# Substitutions in an antibody Fv against a DUF5678 domain-containing protein

Target, a DUF5678 domain-containing protein: MTVKEKIERLKREKTTHSTEELDRLGWARYEEIKQELEAKHHGEYVVIEVDSGDYFVGKTAEEAFQQAEKIHPDKAFCLIRVGYKAVHKLKRHDPRICD

Starting Fv, with VH and VL each numbered sequentially: VH: DVQLQESGPSLVKPSQTLSLTCSVTGDSFRGFDLSWIRKFPGNRLEYMGFVHFNGNPSYNPSLKSRISITRDTSKNQYYLDLNSVTTEDTATYYCANHFGTYWGQGTLVTVSA VL: DIVLTQSPATLSVTPGNSVSLSCRASQSVEQYLHWYQQKSHESPRLLIKYISYLNSGIPSRFSGSGSGTDFTLSINSVETEDFGMYFCQQRQQMPPTFGGGTKLEIK

Predicted complex (target, then binder):
Amino acid sequence: MTVKEKIERLKREKTTHSTEELDRLGWARYEEIKQELEAKHHGEYVVIEVDSGDYFVGKTAEEAFQQAEKIHPDKAFCLIRVGYKAVHKLKRHDPRICD
Amino acid sequence: DVQLQESGPSLVKPSQTLSLTCSVTGDSFRGFDLSWIRKFPGNRLEYMGFVHFNGNPSYNPSLKSRISITRDTSKNQYYLDLNSVTTEDTATYYCANHFGTYWGQGTLVTVSA
Amino acid sequence: DIVLTQSPATLSVTPGNSVSLSCRASQSVEQYLHWYQQKSHESPRLLIKYISYLNSGIPSRFSGSGSGTDFTLSINSVETEDFGMYFCQQRQQMPPTFGGGTKLEIK
């Protein structure tokens, strides 16, 4: 097996999420925690790590992201403002942050 | 970097309360949905309940009269109390986060006279 | 409770062949169907979330499909490290429930 073939096999065997998948998975997780978050944290920010389902709440996006990065330094995240719909997002976001 | 570990007695008598602790080590992880799951002999899995990051629990209705899931944020510990146990509560007990990317090793609890 | 029925209970396969594992729900679970693997003496590991999304680090030979009440986990070209128990789980309704599992063993 050539080095190229080994690299291609490793890529096929290890998958990561596209930005579109992060968005879908982040919102699917948000729906599960939505009622609890919106009751107590409206207008705050939640960062969701979609592989673990872990989420981190902060009064600012930076505070939520810093908590998430400490626990999941090599993961990508979905950022949602509690109580706000994603229909207002028009820009492609950073692969590590779905916004 | 987050680790979960269950601790508590391995043997409990019928009618007593089974009490287990899940200890979280690593960074200041607030397991926002820390869950208790048990595996019976014969490989059947049962979701027992979880506690939200704010401390509100949610329980399997089949256990609701007997179960309490609580936490102590100052110790990074989560607790399972299951009252009035019978031999049918013999199982391996796990704590885990939402999707189980962090699982404890599990602790076997035998309920026997 | 939503009952998840997994079949077959045991599946023996020669490495290199492909298999499909079935999970049927007693009522719709929408997208909230997940697949776990548990090898001997290990804690369960998430393979697939929300029917078809591979968890990070899971080999691409695993895939999930289905909708509503009927779901399938597929393993293309089974490898020796794949043997063990496979469970589906629903999280549409409290309590989350697991299927009874399928034991995948190497023929």
């Amino acid at each position: 097996m050539t080095v190229k073939e080994k690299i291609e096999r490793l890529k096929r065997e290890k998958t990561t999420h596209s930005t579109e998948e992060l968005d879908r998975l982040g919102w699917a997780r948000y729906e599960e925690i939505k009622q609890e978050l919106e009751a107590k944290h409206h207008g705050e920010y939640v960062v969701i790590e979609v592989d673990s389902g872990d989420y981190f709440v902060g009064k600012t996006a930076e505070e939520a992201f810093q908590q998430a990065e400490k626990i999941h330094p090599d993961k990508a995240f979905c950022l949602i403002r509690v109580g706000y719909k994603a229909v207002h997002k028009l820009k492609r976001h950073d692969p590590r942050i779905c916004d | 970097d987050v680790q979960l570990q269950e601790s508590g007695p391995s043997l409990v008598k019928p009618s007593q309360t089974l009490s287990l602790t899940c200890s979280v080590t690593g960074d200041s992880f607030r397991g926002f949905d820390l869950s208790w799951i048990r595996k019976f002999p014969g490989n059947r899995l049962e979701y027992m309940g979880f506690v939200h990051f704010n401390g509100n629990p949610s329980y399997n209705p089949s256990l609701k009269s007997r179960i309490s899931i609580t936490r102590d944020t100052s110790k990074n510990q989560y607790y399972l109390d299951l009252n009035s146990v019978t031999t049918e509560d013999t199982a391996t007990y796990y704590c885990a986060n939402h999707f189980g990317t962090y699982w404890g090793q599990g602790t076997l609890v035998t309920v026997s006279a | 409770d939503i009952v998840l029925t997994q079949s077959p209970a045991t599946l023996s396969v020669t490495p290199g062949n492909s298999v499909s594992l079935s999970c049927r729900a007693s009522q719709s679970v929408e997208q909230y169907l997940h697949w776990y693997q548990q090898k001997s003496h290990e804690s369960p590991r998430l393979l697939i979330k929300y029917i078809s999304y591979l968890n990070s680090g899971i080999p691409s030979r695993f895939s999930g499909s289905g909708s509503g009440t009927d779901f399938t986990l597929s393993i293309n070209s089974v490898e020796t490290e794949d043997f063990g128990m496979y469970f589906c789980q629903q999280r549409q309704q409290m309590p989350p429930t697991f299927g009874g599992g399928t034991k995948l063993e190497i023929k």

All structures and binding outcomes here are computed predictions, not assay measurements.

## VH D33→N and VL Q31→E

The modelled interface after these substitutions is plausibly far less stable, and both are dropped. VH D33, in CDR-H1, forms a salt bridge with target R29 and rests against target Y55, while VL Q31 only grazes target A28. The mutant cannot be placed reliably. Neutralizing the aspartate is the likelier cause, though it is not tested alone.

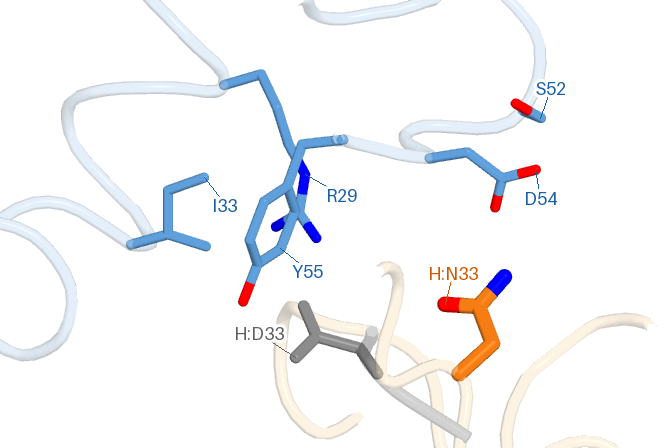
VH D33→N beside target R29 and Y55, with the old side chain gray, the new one orange and target residues blue. Dashes in these pictures mark polar contacts in a single prediction; the description keeps to bonds found in a majority of the models.

## VH H52→F and VH H98→Y

In the predictions, this pair appears to boost binding, and both are carried forward. VH F52 lies against target E36, as the histidine does. In CDR-H3, VH Y98 gives up a hydrogen bond to target R29, keeps one to E32, and packs against R29, E32 and G53. Larger rings may cover this helix better, but neither can be credited separately.

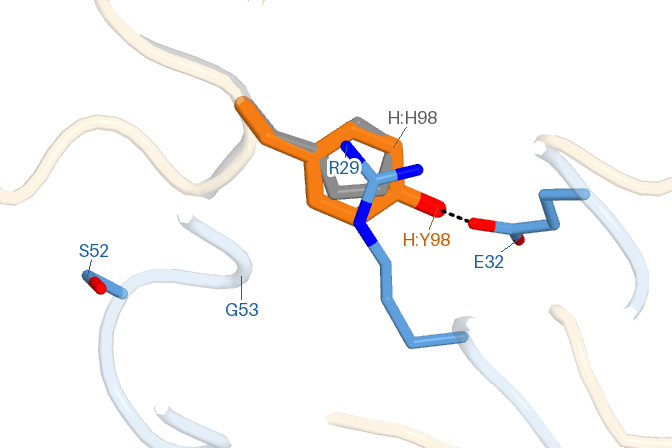
VH H98→Y among target R29, E32, S52 and G53.

## VH F29→Y and VL Y53→I

For binding to the target, this pair is predicted to be roughly neutral, and it is not kept. VH Y29 retains contact with target I71 and adds packing and a hydrogen bond to D54. VL I53 still touches target L25 but loses the tyrosine's contact with E21 and hydrogen bond to R24. Gain and loss may cancel.

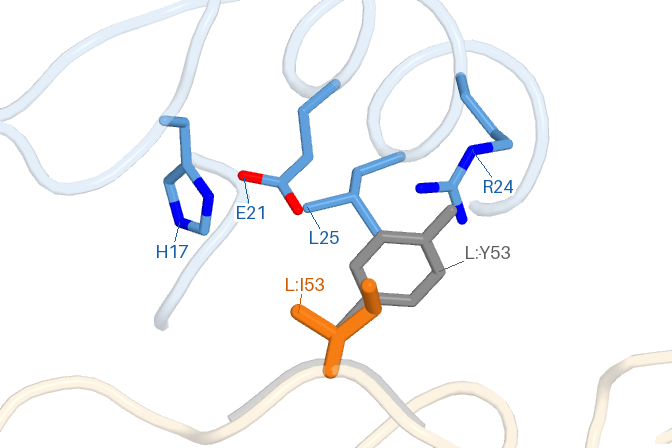
VL Y53→I near target E21, R24 and L25.

## VH N97→V, VH Y102→I, VL Y32→G and VL N55→I

In this mutant, predicted recognition of the target is far poorer than in the best design so far, which stands. Beforehand, VH N97, VH Y102 and VL Y32 hydrogen-bond to target D54, H72 and the A28 backbone, respectively, while VL N55 skims D51. No dependable complex emerges, perhaps because the replacements cannot make side-chain hydrogen bonds.

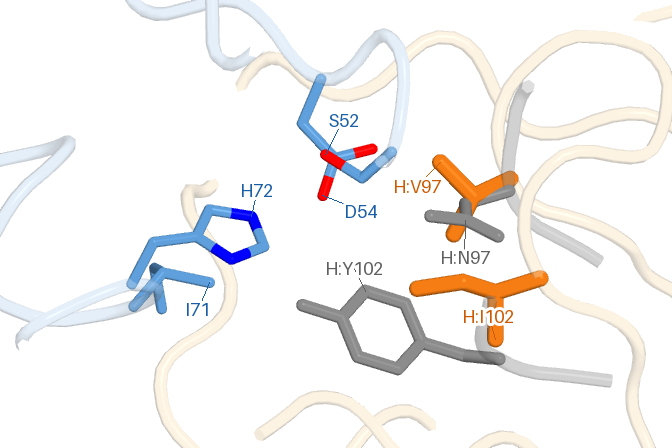
VH Y102→I and VH N97→V, overlaid on the earlier pose, near target D54 and H72.

## VH G31→F and VL K49→N

The computed interface after this pair is plausibly much less stable, with no convincing docking, so neither is kept. VH G31 shares a backbone hydrogen bond with target Y55, and framework residue VL K49 forms a salt bridge with target D51. Asparagine is shorter than lysine and uncharged, which may explain the decline, although the added ring could contribute.

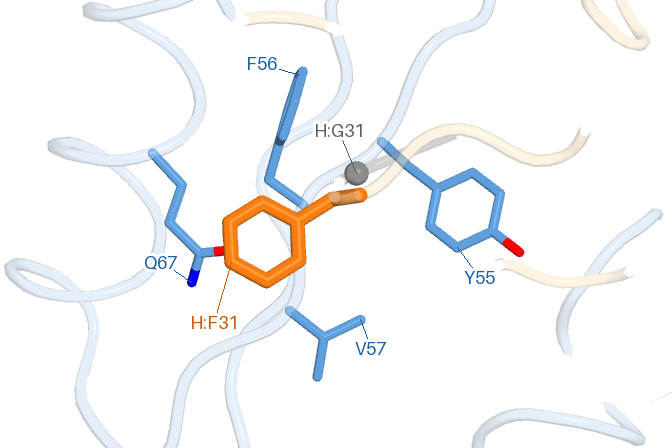
VH G31→F, overlaid on the earlier pose, near target Y55, F56 and V57.

## VH D33→V and VH Y98→R

According to the modelling, these substitutions appear to compromise binding severely, and both are discarded. The original residues both engage target R29, one by charge and one by packing. The mutant's position is uncertain, but removing the acid and adding an arginine probably leaves target R29 facing repulsion.

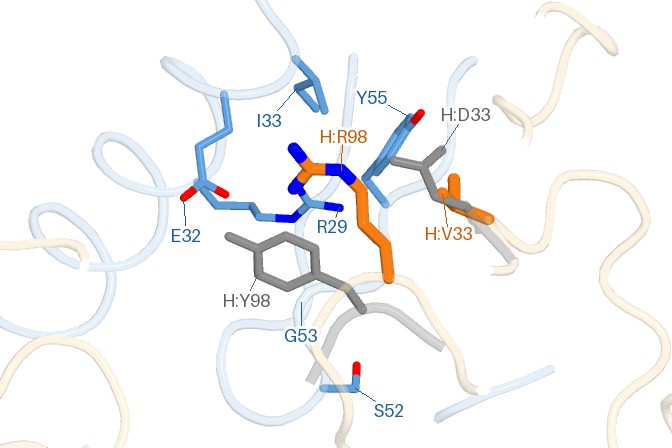
VH Y98→R and VH D33→V, overlaid on the earlier pose, near target R29, E32 and Y55.

## VH R30→S

For predicted binding, this substitution is beneficial and joins the best design so far. Neither side chain at this CDR-H1 position makes lasting contact with the target. Elsewhere, VL K49 gains a hydrogen bond to target H17, while VH N56 and VL N55 settle against target E36 and D51. The effect seems indirect, and the contacts do not reveal its route.

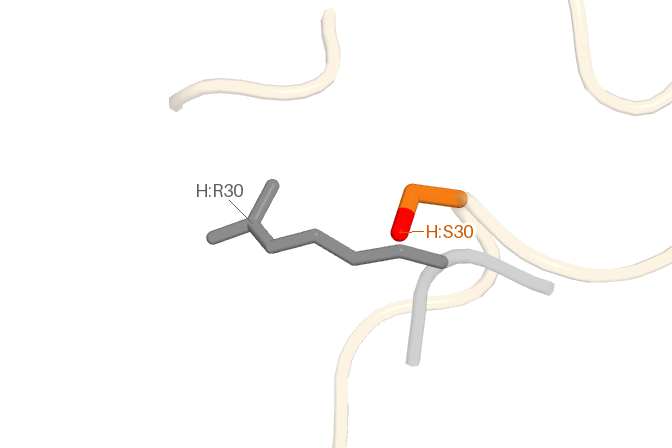
VH R30→S, with no target residue near enough to draw.

## VH G31→M and VH Y98→E

In this mutant, modelled recognition is poorer, and neither substitution stays. VH M31 lacks even the glycine's faint contact with target Y55 and F56. VH E98 trades the tyrosine's contacts for a salt bridge to target R29, but VH D33 loses its own, and CDR-H3 bonds to the target rearrange. The two acids may compete for one arginine.

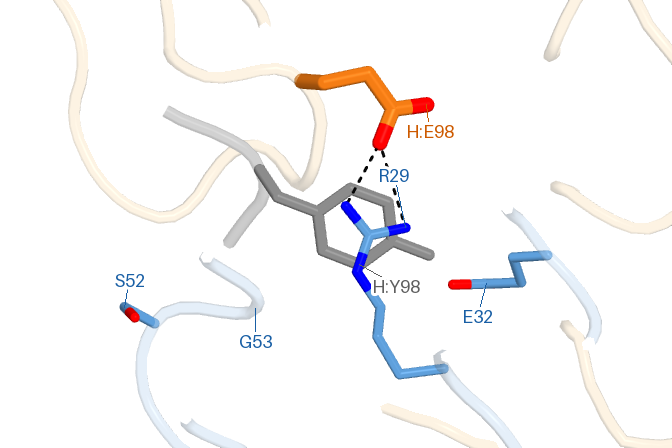
VH Y98→E beside target R29 and E32.

## VH F53→Y and VL R91→S

After this pair, the predicted interface is plausibly less stable, so the mutant is set aside. VH Y53 keeps the ring's contacts with target H41, Y55 and V57 and hydrogen-bonds to H41, but leaves L37. VL S91 hydrogen-bonds to target E32, which the arginine hardly reaches. VL loses contacts with target H17 and D51 while gaining others, leaving no clear cause.

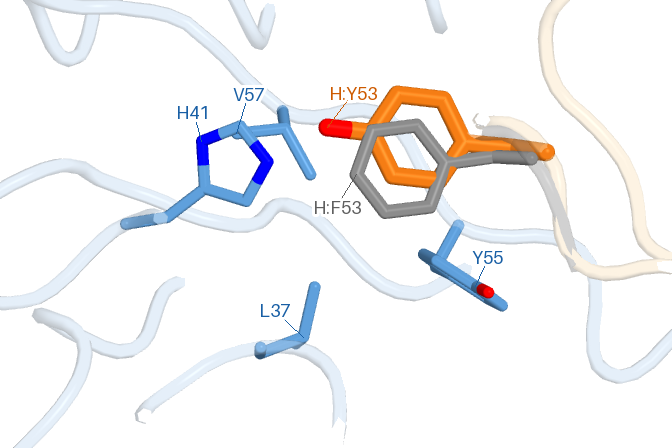
VH F53→Y among target L37, H41, Y55 and V57.

## VL K49→Y and VL S56→Y

In the calculations, these substitutions appear to weaken binding greatly and are dropped. VL Y49 offers target D51 a hydrogen bond in place of a salt bridge, and VL Y56 loses the serine's bond to that aspartate. VH hydrogen bonds to target D54 and E32 also vanish. The loop around target D51 seems to prefer a positive charge with compact polar neighbors.

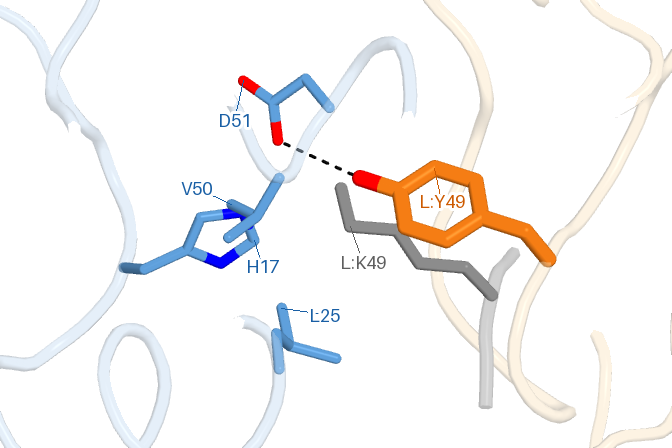
VL K49→Y near target H17, V50 and D51.

## VH N54→S

For binding, this substitution is computed to be detrimental, and the best design so far stands. Serine preserves the asparagine's hydrogen bond to target E36, but neighboring VH F53 loses contact with target L37 and H41. The shorter side chain may shift CDR-H2, at a cost in this background.

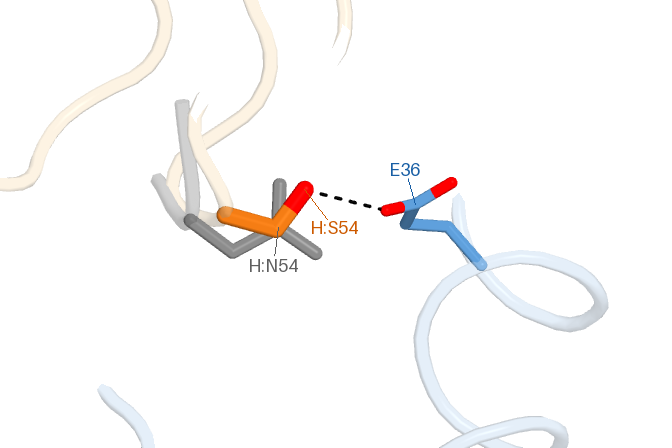
VH N54→S beside target E36.

## VH F32→H, VL Y32→D, VL K49→W and VL R91→Y

In this mutant, computed recognition is far poorer, and none of the four is retained. Beforehand, VH F32 rests on target D54, VL Y32 engages A28 and E32, VL K49 pairs with D51, and VL R91 grazes E32. The mutant finds no reliable placement. Losing the lysine's salt bridge and bringing an aspartate near target E32 are both plausible causes, which cannot be separated here.

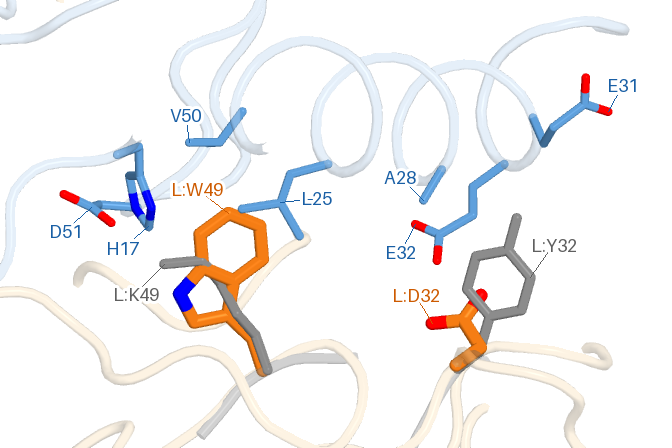
VL K49→W and VL Y32→D, overlaid on the earlier pose, near target H17, A28, E32 and D51.

## VH G31→R, VH N54→S, VL N55→Q and VL R91→S

The predicted interface after these substitutions is plausibly more stable, and all four are carried forward. In CDR-L2, the longer VL Q55 adds a hydrogen bond to the target D51 backbone. In CDR-L3, VL S91 turns a marginal contact with target E32 into packing and a hydrogen bond. VH R31 only brushes target Y55, and VH S54 keeps the bond to target E36.

VH F53 again leaves target L37 and H41, but now its backbone bonds to target Y55. Since VH N54→S is unfavorable alone, its companions probably compensate for it or alter its effect.

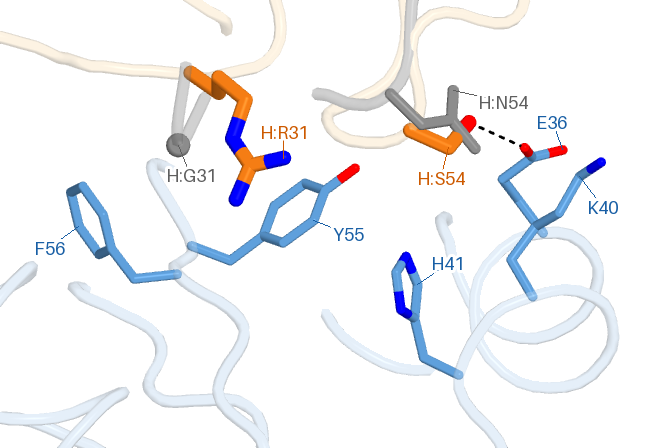
VH N54→S and VH G31→R near target E36, H41, Y55 and F56.

## VH F53→Y and VL I51→A

In the modelling, this pair appears to boost binding, and both are kept. VH Y53 preserves the contacts along target Y55, F56 and V57, adding hydrogen bonds to Q67 and the V57 backbone. VL position 51 has no persistent target contact either way, so the hydroxyl is the likelier contributor. When paired earlier with VL R91→S, this tyrosine bonds to target H41 instead, suggesting that its value depends on the loop's position.

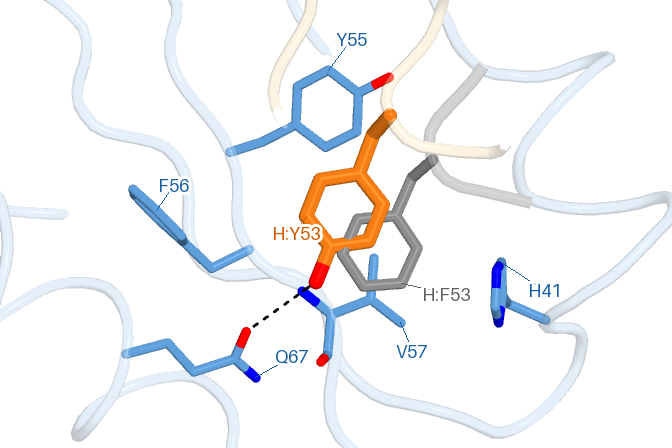
VH F53→Y among target Y55, F56, V57 and Q67.

## VH S28→G and VH P57→T

For predicted binding, this pair is highly detrimental and is not kept. VH S28 only skims target K70, the glycine only skims I71, and VH position 57 has no lasting target contact before or after. Yet the Fv shifts, and VH Y53 loses its hold on target Y55 and F56. The direct contacts do not explain this, but adding a glycine and removing a proline may loosen CDR-H1 and CDR-H2.

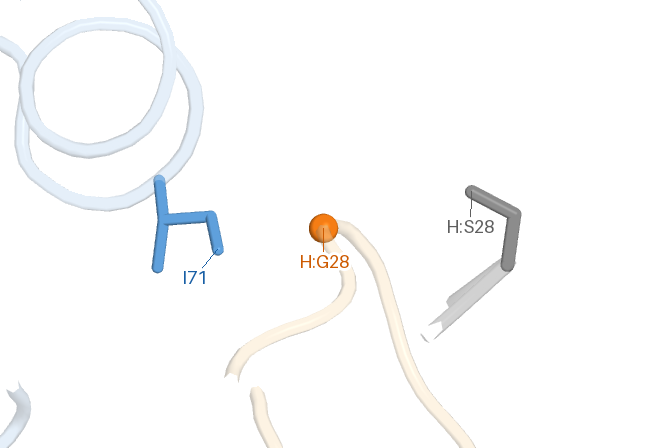
VH S28→G near target I71, with the previous binder overlaid on the new pose.

## VH S28→M, VH Y53→F, VH N97→T and VL Y50→R

In this mutant, modelled recognition is much poorer, and the best design so far is unchanged. No trustworthy complex forms, so any cause is inferred from the old contacts. VH F53 lacks the hydroxyl that probably reaches target Q67, and VH T97 may miss the asparagine's bond to target D54. VL R50 removes a ring that covers target L25, A28 and E32, whereas VH S28 has little contact to lose.

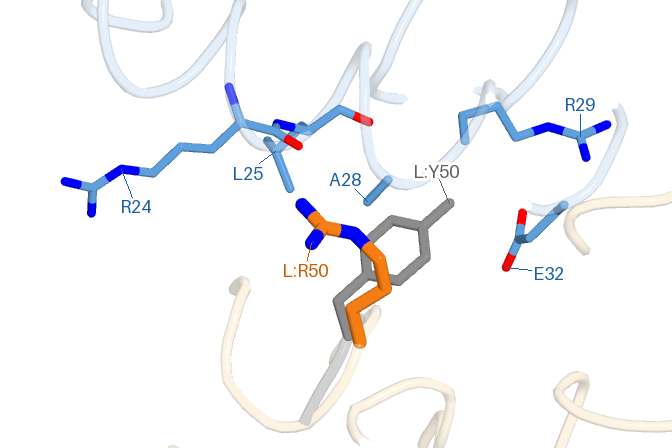
VL Y50→R, overlaid on the earlier pose, near target L25, A28, R29 and E32.

## VL H34→K and VL S56→W

The computed interface after this pair is plausibly far less stable, and both are discarded. VL K34 loses the histidine's faint contact with target E32, and VL W56 leans on target D51 where the serine makes a hydrogen bond. The Fv moves, separating VH V2 from target I71 and VH Y53 from target F56. As with tyrosine earlier, a large ring may fit poorly at VL position 56, though neither is tested alone.

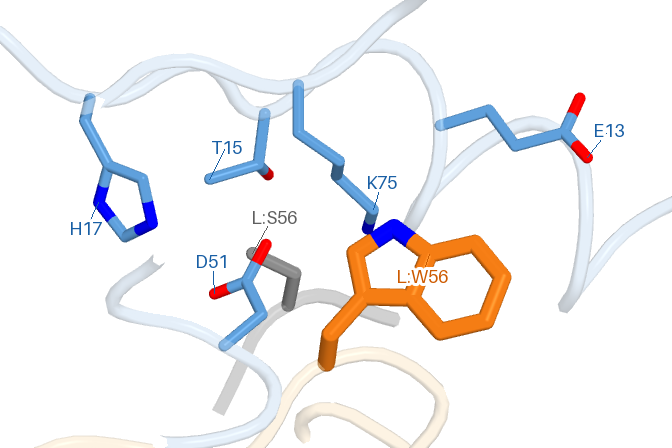
VL S56→W near target H17 and D51.

## The final design

The overall best design is the mutant that adds VH F53→Y and VL I51→A. It also carries VH R30→S, G31→R, H52→F, N54→S and H98→Y, along with VL N55→Q and R91→S. It is predicted to bind far better than the starting Fv, with a confidently modelled interface.

Final Fv: VH: DVQLQESGPSLVKPSQTLSLTCSVTGDSFSRFDLSWIRKFPGNRLEYMGFVFYSGNPSYNPSLKSRISITRDTSKNQYYLDLNSVTTEDTATYYCANYFGTYWGQGTLVTVSA VL: DIVLTQSPATLSVTPGNSVSLSCRASQSVEQYLHWYQQKSHESPRLLIKYASYLQSGIPSRFSGSGSGTDFTLSINSVETEDFGMYFCQQSQQMPPTFGGGTKLEIK

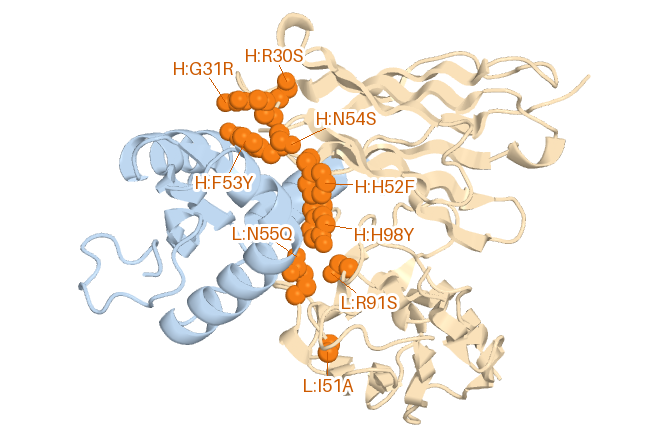
The final complex, with the target pale blue, the binder pale orange and side chains that differ from the start as orange spheres.

## What this target wants from a binder

Along the target helix bearing R29, E32 and E36, the predictions favor one acid, VH D33, paired with R29, and aromatic cover from VH F52, VH Y98, VL Y32 and VL Y50. Small polar side chains at VH 54, VH 56 and VL 91 supply hydrogen bonds to the glutamates.

At target D51, they favor the positive charge of VL K49, supported by polar VL Q55 and S56. Further along, VH F99 lies on target S52 and G53, VH N97 and Y102 hydrogen-bond to target D54, and VH Y53 covers the Y55 to V57 strand and, in the final background, reaches target Q67.

The predictions argue against neutralizing VH D33, replacing VL K49, putting either charge at VH 98, placing a large ring at VL 56, and loosening the VH loops. These cautions come from combined substitutions, so each remains an inference.